# Fitting an antibody to a barstar domain protein

A lysine ringed by acidic antibody side chains stands out in this site on the target, a barstar domain protein from Coriobacteriales. The binder is an antibody Fv. All structures and binding outcomes here come from computation, not measurement.

Target sequence: MTDVVERPRYILSAKKMSDRNKALDYMYETLPLPSDGGRNLDAIADLMGELPSCVIELRHVELLDGNGPLAEWGLQLRRMLFDTALQRDDLDLVIVR

Starting design: VH: EVQLVESGGGLVQPGGSLRLSCAASGFTLYDNFIHWVRQAPGKGLEWIGEIYPKQDYTNVHEKFKDRFTISVDKAKNSAYLQMNSLRAEDTAVYYCTREMDFPTPADALDVWGQGTLVTVSS VL: DIQLTQSPSSLSASVGDRVTITCRASESLSDVNGSLLQWYQQKPGKAPKLLIYAGSNLQSGVPSRFSGSGSGTDFTLTISSLQPEDFATYYCQQDRDSPTFGQGTKLEIK

Computed backbone of the complex, before any changes:
């Protein structure tokens, strides 16, 4: 008897993060985060620390490169995602091109 | 209103080169992901690549990256597909198309030009 | 690349018929929020036209007789009451990886 339950998977695409407000809206709409969460990276990091066990598939991560309209905030976002996944054994960040 | 128009197709000999143009009107091409897709006569659709000028981002499928280059001219609100070392199997209608903006993570192609025919024949 | 196989490759149907076209992917296109699969209509001599995005969302300006369903590897496009203008070839397309299209389904009106 096999009782393997696949962890929920959430796809985050950097293509949908063309400016800071869109990126924040998109993350709150895509990840199972409380709707009254703070609109900054520290708040999202804290909320991600409380997510149930899951897999986050991050697509087009190269767009969070410090260039374009996100600039340095985009690099900080990328760092926050990686750091949050490193702090937990039960949240996996999978990079997809 | 929102429109993409391809041009530059024609008859070319094997081994030749051709540059296709994609002129955008009704929106700023610089702020959008623009794709090139081709369709050989009687065949299906084949993705070639994409460009996002705002971040100097270009991605061409491995099949084509040795011979095809995608670029943009912001002042002319136009994208280009440079095709080199053309072969008979490159005969196709070439489309430029725009990727739909949010609200979905899917990269749907919501605006298409009417295409330009490239024929590679001796 | 992710392979998409459409069924049937062609069909004939009468005006008013309910038509179903399937698309099978070589790997899952879905997450908890939806699916990375589109449907396009292409009439002879014309560019493709987006019908359905993200598995089941109807594109603006597309008649409500068109609908998309399915998840994982199996997806369906349905035309609830076929009209004469629906004569076309239909393609599914995935964008979980480098975009690929199904081989197409040609719909002929009897």
């Amino acid at each position: 008897m096999t009782d393997v339950v696949e962890r929920p998977r959430y796809i985050l695409s950097a293509k949908k993060m063309s400016d800071r407000n869109k990126a924040l809206d998109y993350m709150y709409e895509t990840l199972p985060l409380p709707s009254d969460g703070g609109r900054n990276l520290d708040a999202i990091a804290d909320l991600m620390g409380e997510l149930p066990s899951c897999v986050i598939e991050l697509r087009h991560v190269e767009l969070l490169d410090g260039n374009g309209p996100l600039a340095e905030w985009g690099l900080q976002l990328r760092r926050m995602l990686f750091d949050t996944a490193l702090q937990r054994d039960d949240l996996d960040l999978v990079i997809v091109r | 209103e929102v429109q993409l128009v391809e041009s530059g197709g024609g008859l070319v000999q094997p081994g030749g080169s051709l540059r296709l143009s994609c002129a955008a009107s009704g929106f700023t091409l610089y702020d959008n992901f623009i794709h090139w897709v081709r369709q050989a006569p009687g065949k299906g659709l084949e993705w070639i690549g994409e460009i996002y000028p705002k971040q100097d981002y270009t991605n061409v499928h491995e099949k084509f990256k040795d011979r095809f280059t995608i670029s943009v001219d912001k002042a002319k609100n136009s994208a280009y597909l440079q095709m080199n070392s053309l072969r008979a199997e490159d005969t196709a209608v070439y489309y430029c198309t725009r990727e739909m903006d949010f609200p979905t993570p899917a990269d749907a192609l919501d605006v298409w030009g009417q295409g330009t025919l490239v024929t590679v024949s001796s | 690349d992710i392979q998409l196989t459409q069924s049937p490759s062609s069909l004939s149907a009468s005006v008013g018929d309910r038509v179903t076209i399937t698309c099978r992917a070589s790997e899952s296109l879905s997450d908890v929020n939806g699916s990375l699969l589109q449907w396009y209509q292409q009439k002879p001599g014309k560019a493709p036209k987006l019908l359905i995005y993200a598995g089941s969302n109807l594109q603006s300006g597309v008649p409500s007789r068109f609908s998309g369903s399915g998840s994982g590897t199996d997806f369906t496009l349905t035309i609830s009451s076929l009209q004469p203008e629906d004569f076309a070839t239909y393609y599914c397309q995935q964008d979980r990886d480098s975009p690929t299209f199904g081989q197409g389904t040609k719909l002929e009106i009897k």

Numbering is sequential along each chain. Binder residues are labelled heavy or light, and all others belong to the target.

The lysine is Lys15, which initially forms salt bridges with heavy Glu50, heavy Glu99 and heavy Asp107. The light chain meets the target's strands around Arg9 and Arg59. Each mutant is made from and compared with the current lead, beginning with the starting design.

## Mutant 1

Problem. What follows from light V32W with light D95Y?

Solution. Predicted affinity falls sharply. In the current lead, light Val32 rests against Pro8 and Tyr10 and pairs backbones with Arg9, while the light Asp95 backbone hydrogen-bonds to Arg59. The mutant cannot be placed reliably, so its contacts offer no explanation.

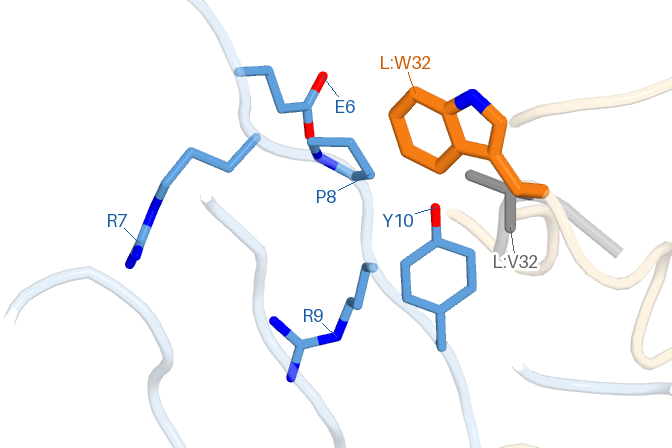
Light V32W, with the old side chain gray, the new one orange and target residues Glu6 to Tyr10 blue. Here and below, any dashes link polar atoms that lie close in one sampled model; the text counts only contacts that most of the models share.

## Mutant 2

Problem. How do heavy D107Q and light V32D fare together?

Solution. The mutant is a poorer predicted binder. Heavy Gln107 hydrogen-bonds to Lys15 but lacks the aspartate's salt bridges to Lys15 and Lys16. Light Asp32 keeps the valine's contacts. Lost charge pairing may matter in this setting, though neither change is tested alone.

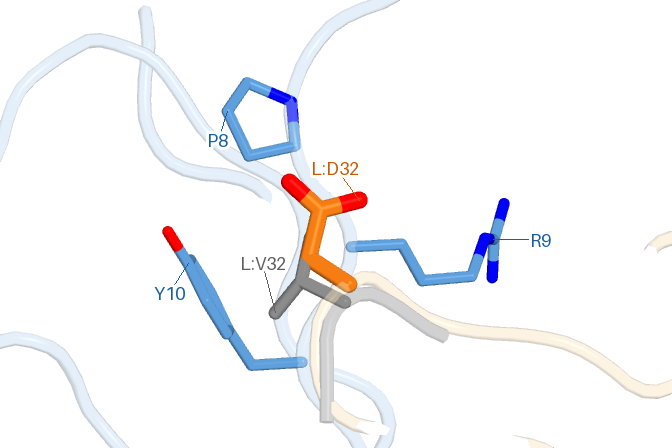
Light V32D beside target Pro8, Arg9 and Tyr10.

## Mutant 3

Problem. What happens with heavy D101N and light D95R?

Solution. They give a much poorer predicted binder. Beforehand, heavy Asp101 only grazes Lys22, and the light Asp95 backbone bonds to Arg59. No dependable arrangement emerges afterwards. A more positive binder may be ill suited to this basic patch.

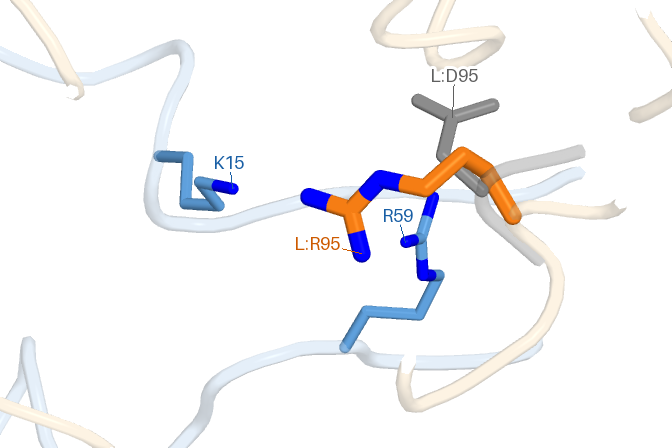
Light D95R with target Lys15 and Arg59.

## Mutant 4

Problem. Light R96Y and light D97F add aromatic rings. What results?

Solution. Predicted affinity holds about level, and the current lead stays. Light Tyr96 replaces the arginine's salt bridge to Glu57 with a hydrogen bond and removes a positive charge near Arg9, effects that may cancel. Light Phe97, like the aspartate, hardly reaches Arg59.

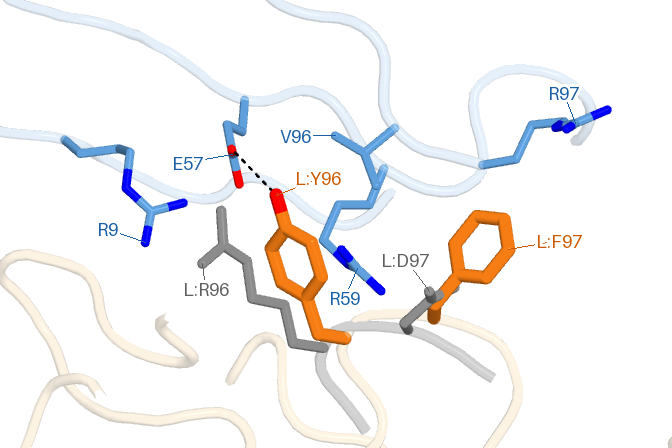
Light R96Y and D97F with target Arg9, Glu57 and Arg59.

## Mutant 5

Problem. How does heavy P105G combine with light D95Y?

Solution. Predicted affinity falls. Light Tyr95 retains the backbone bond to Arg59 and hydrogen-bonds to Lys15, but heavy Asp107 loses its salt bridge to that lysine. Heavy Gly105, like the proline, makes little contact. Glycine may loosen the loop, since neighbouring heavy Thr104 releases Lys16.

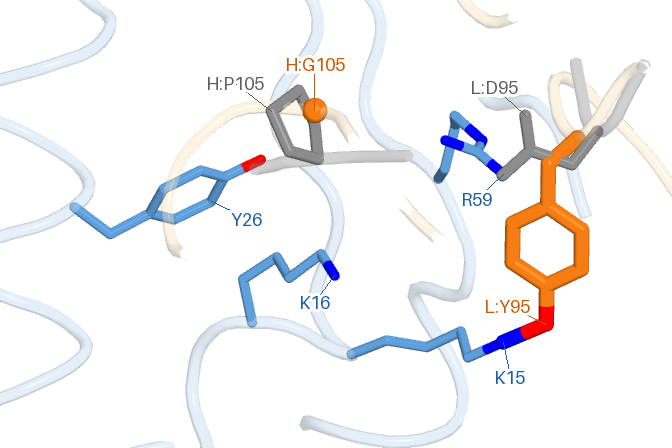
Light D95Y and heavy P105G with target Lys15, Lys16, Tyr26 and Arg59.

## Mutant 6

Problem. Heavy F33Y and light V32I each enlarge a side chain. What is their effect?

Solution. The result is a poorer predicted binder. Heavy Tyr33 gains a hydrogen bond to Glu62 but gives up the phenylalanine's contact with Leu63, and heavy Gln55 loses its bonds to Leu63 and Asp65. Light Ile32 leaves the Arg9 backbone. Either disturbance could outweigh the new bond.

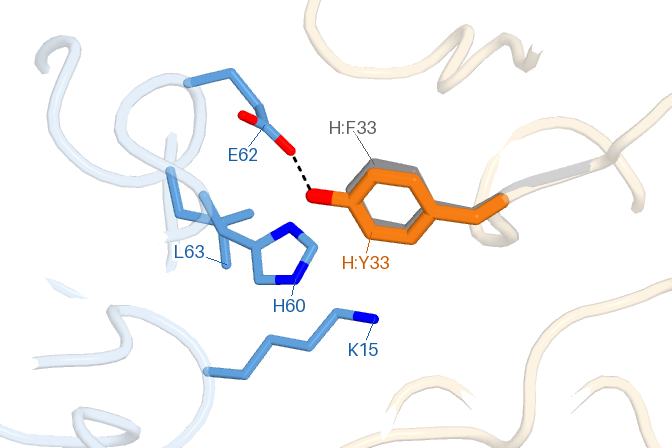
Heavy F33Y near target Lys15, Glu62 and Leu63, with the old binder overlaid on the new pose.

## Mutant 7

Problem. What do light D31M and light L36I do?

Solution. Predicted affinity falls. Light Met31 still touches Arg9 and Ile11, but lacks the aspartate's Tyr10 contact and its hydrogen bond to the Ile11 backbone. Light Ile36 meets Ile11 as leucine did. The methionine's less complete fit against the strand is a possible cause.

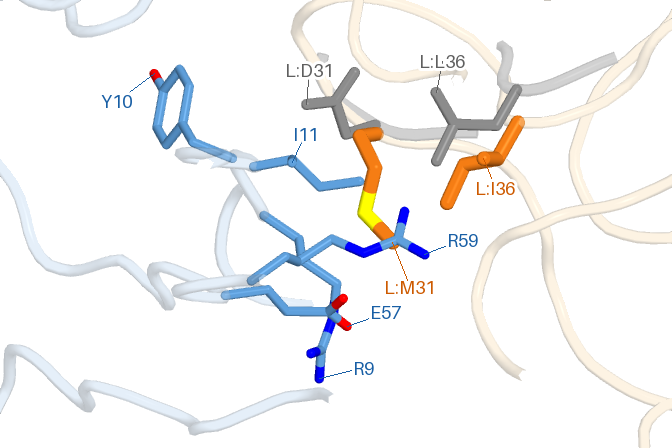
Light D31M and L36I with target Arg9, Tyr10 and Ile11.

## Mutant 8

Problem. What comes of heavy F102N with light S98L?

Solution. Predicted affinity rises, and both changes enter the current lead. Where phenylalanine only brushed Lys16, heavy Asn102 bonds to it through its backbone. Light Leu98 lies against Arg97, whereas the shorter serine had no steady partner. Heavy Asp107 also exchanges its Lys16 salt bridge for a hydrogen bond to His60. Either change could supply the benefit.

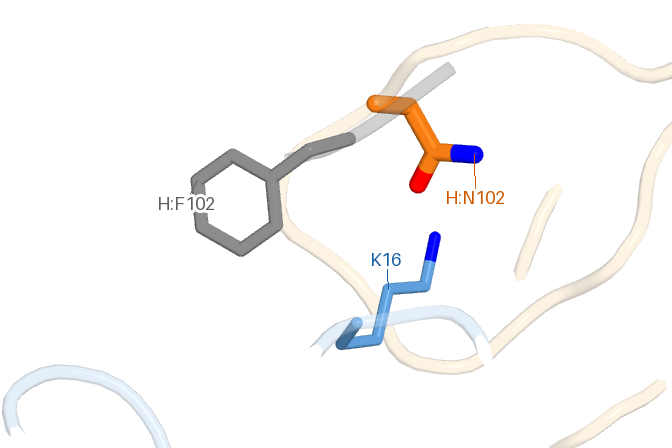
Heavy F102N near target Lys16, with the old binder overlaid on the new pose.

## Mutant 9

Problem. How does the current lead respond to light S30P and light V32A?

Solution. It becomes a poorer predicted binder. Light Pro30 touches Arg9 without the serine's backbone hydrogen bond. Light Ala32 keeps its backbone pairing but no longer reaches Pro8. Between them, light Asp31 loses its bond to Ile11, suggesting a loop that follows the strand less closely.

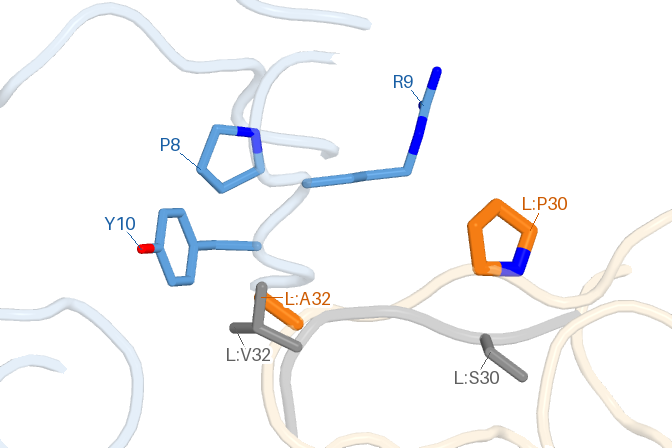
Light V32A and S30P beside target Pro8, Arg9 and Tyr10.

## Mutant 10

Problem. What is the effect of heavy P103M with heavy A106D?

Solution. This is a better predicted binder and becomes the current lead. Heavy Met103 reaches Asp25 and Tyr26 on a target helix, where proline made no lasting contact. Heavy Asp106 turns the alanine's marginal touch on Lys16 into a backbone hydrogen bond, and heavy Asp101 gains a salt bridge to Lys22. Longer reach and extra negative charge near lysines may both help.

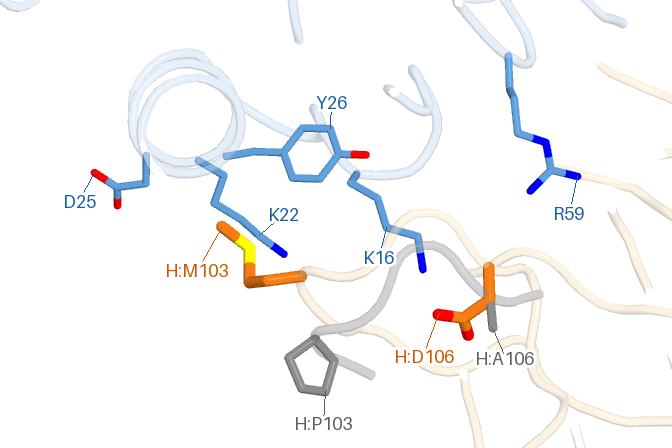
Heavy P103M and A106D with target Lys16, Lys22, Asp25 and Tyr26.

## Mutant 11

Problem. Where do heavy D107Q and light D31F leave the design?

Solution. Predicted affinity is about unchanged, and neither change is kept. Heavy Gln107 hydrogen-bonds to Lys15, giving up salt bridges to Lys15 and Arg59 and the bond to His60. Of the aspartate's partners, light Phe31 retains only Ile11. The contacts do not explain why these losses are tolerated.

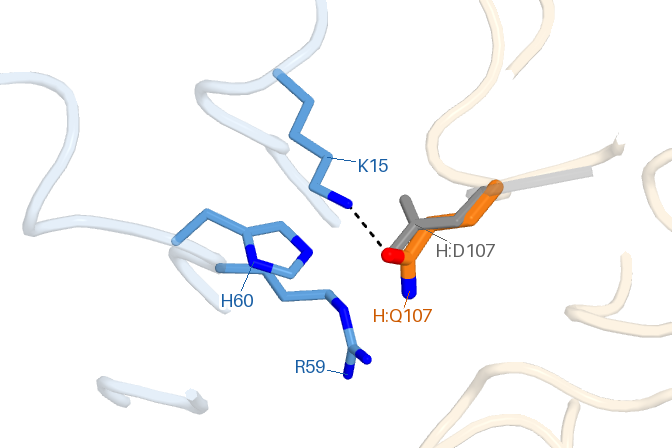
Heavy D107Q with target Lys15, Arg59 and His60.

## Mutant 12

Problem. What follows from heavy Y57H and heavy P105S?

Solution. Predicted affinity falls. Heavy His57 stays against Glu62 and Leu63 but lacks the tyrosine's hydrogen bond to Glu62. Heavy Ser105 bonds through its backbone to Lys16, abandoning the proline's contacts with Ile11 and Arg59. The Lys22 salt bridge also goes, perhaps because proline helps shape this loop.

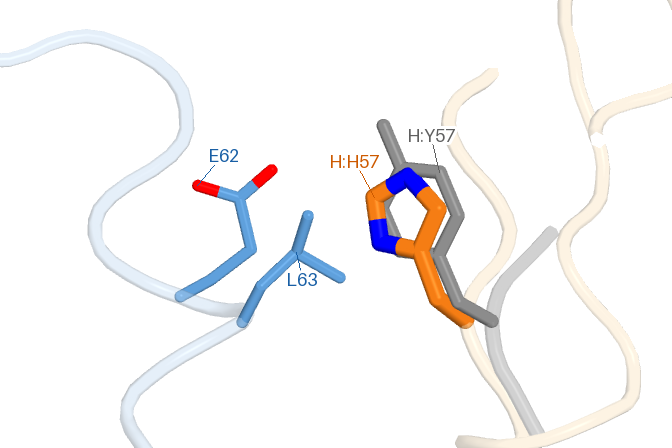
Heavy Y57H beside target Glu62 and Leu63.

## Mutant 13

Problem. Heavy M103R and light V32D introduce charges. How do they fare?

Solution. The mutant is a comparable predicted binder, so the current lead stands. Heavy Arg103 trades the methionine's packing for salt bridges to Asp25 and Glu29, apparently another way to engage the helix. Light Asp32 preserves the Arg9 backbone pairing but loses the valine's packing.

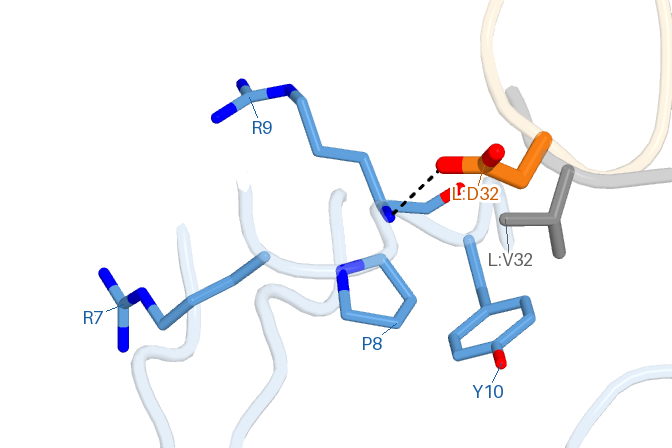
Light V32D with target Arg7, Pro8, Arg9 and Tyr10.

## Mutant 14

Problem. What happens with light D31I and light R96H?

Solution. Predicted affinity falls steeply. Light Ile31 touches only Ile11, losing the aspartate's hydrogen bond there and its contacts with Arg9 and Tyr10. Light His96 makes a backbone bond to Arg59 but lacks the arginine's salt bridge to Glu57. Loosening both strands together may account for the size of the fall.

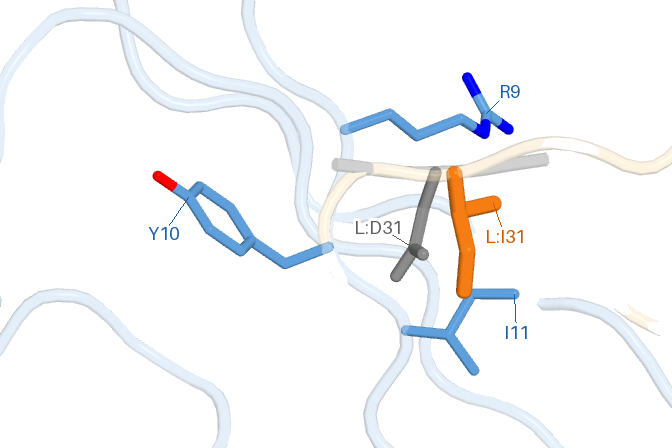
Light D31I beside target Arg9, Tyr10 and Ile11.

## Mutant 15

Problem. How does light D31W combine with light G34S?

Solution. Predicted affinity rises, and both changes are carried forward. Light Trp31 covers Arg9, Tyr10 and Ile11, and hydrogen-bonds to Glu57 instead of the Ile11 backbone, which light Asn33 now takes up. A broad ring with an NH donor seems well suited to spanning these strands. Light Ser34, like glycine, has no steady contact but could influence loop shape.

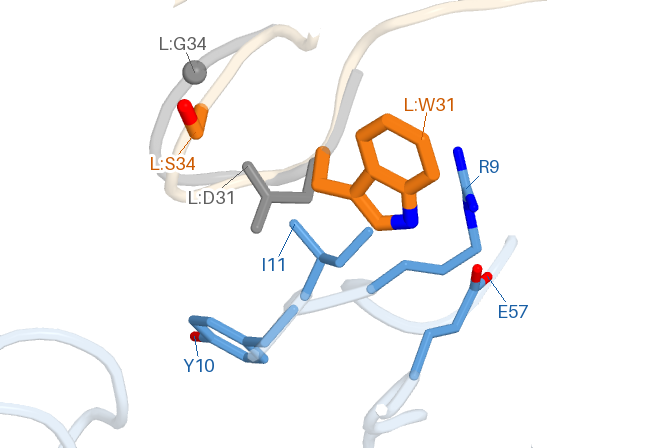
Light D31W and G34S with target Arg9, Tyr10, Ile11 and Glu57.

## Mutant 16

Problem. What do heavy E99R and light V32I produce?

Solution. A far poorer predicted binder results. Heavy Arg99 scarcely meets Lys15, the glutamate's salt-bridge partner, and probably repels it. Light Ile32 loses the valine's hold on Pro8, Arg9 and Tyr10, and the binder shifts on the target. Both changes may contribute.

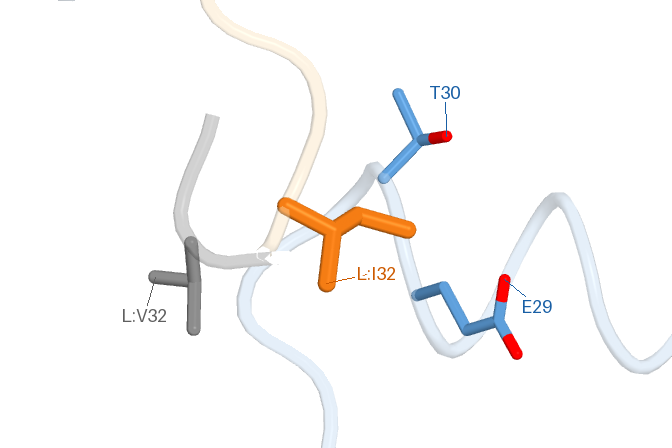
Light V32I with target Glu29 and Thr30, the old binder overlaid on the new pose.

## Mutant 17

Problem. What comes of the adjacent changes heavy P105D and heavy D106G?

Solution. Predicted affinity falls a long way. Heavy Asp105 merely skims Lys16, forfeiting the proline's contacts with Ile11 and Arg59. Heavy Gly106 keeps the backbone bond to Lys16, but heavy Asn102 loses its hydrogen bond there. Removing proline while adding glycine may leave the loop too flexible.

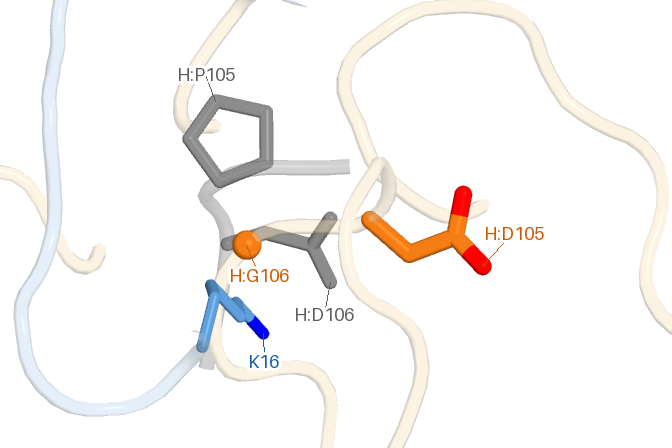
Heavy P105D and D106G near target Lys16, with the old binder overlaid on the new pose.

## Mutant 18

Problem. How do heavy D107L and light D95R fare?

Solution. The mutant is a much poorer predicted binder. In the current lead, both aspartates form salt bridges with Arg59, and heavy Asp107 also engages Lys15 and His60. The mutant has no trustworthy placement, but leucine and arginine plausibly spoil the charge match.

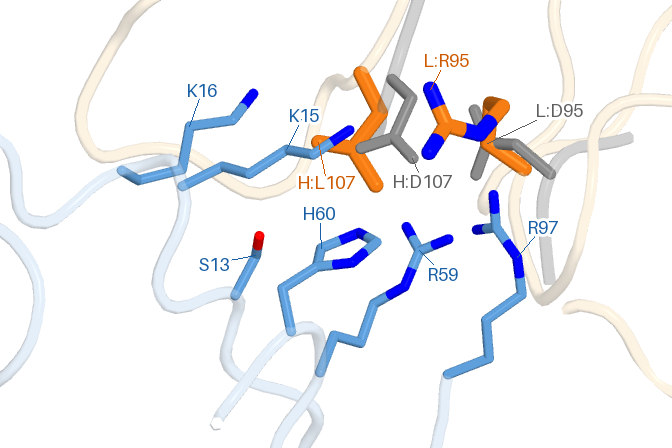
Heavy D107L and light D95R near target Lys15, Arg59 and His60, with the mutant overlaid on the earlier design's pose.

## What the target asks of a binder

Mutant 15 is the best design overall and a far better predicted binder than the start, with a confidently modelled interface. It carries heavy F102N, P103M and A106D, and light D31W, G34S and S98L.

Final design: VH: EVQLVESGGGLVQPGGSLRLSCAASGFTLYDNFIHWVRQAPGKGLEWIGEIYPKQDYTNVHEKFKDRFTISVDKAKNSAYLQMNSLRAEDTAVYYCTREMDNMTPDDALDVWGQGTLVTVSS VL: DIQLTQSPSSLSASVGDRVTITCRASESLSWVNSSLLQWYQQKPGKAPKLLIYAGSNLQSGVPSRFSGSGSGTDFTLTISSLQPEDFATYYCQQDRDLPTFGQGTKLEIK

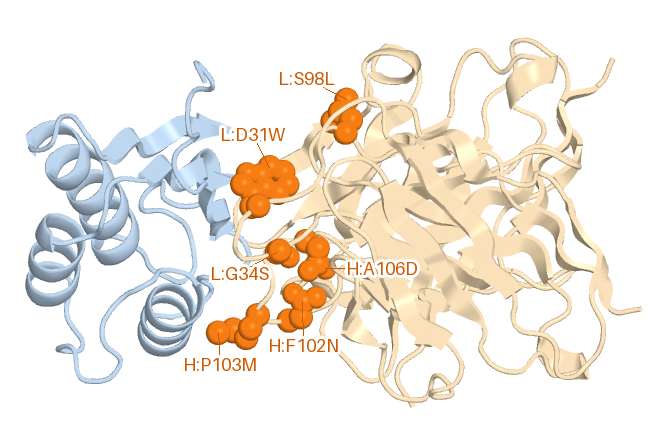
The final complex, with the target pale blue, the binder pale orange and side chains that differ from the start as orange spheres.

Because the changes come in pairs, preferences at single positions are inferences. Around Lys15 and Arg59, the predictions favor acidic side chains: heavy Glu50, heavy Glu99, heavy Asp107 and light Asp95. Every mutant with arginine at heavy 99 or light 95 fares much worse, although glutamine at heavy 107 is tolerated in one pairing.

Along the strands, they favor light Trp31, a large ring that can donate a hydrogen bond to Glu57, and compact light Val32, whose backbone pairs with Arg9. In the heavy chain's third loop, they favor polar heavy Asn102 beside Lys16, a long side chain at heavy 103 against the helix, and rigid heavy Pro105 on Ile11. Aromatic heavy Phe33 and heavy Tyr57, with polar heavy Gln55, cover the region from Glu62 to Asp65, while light Leu98 adds nonpolar contact with Arg97.

The predictions argue against bringing positive charge to the Lys15 and Arg59 patch, replacing heavy Pro105 or light Asp95, and putting anything bulkier than valine at light 32.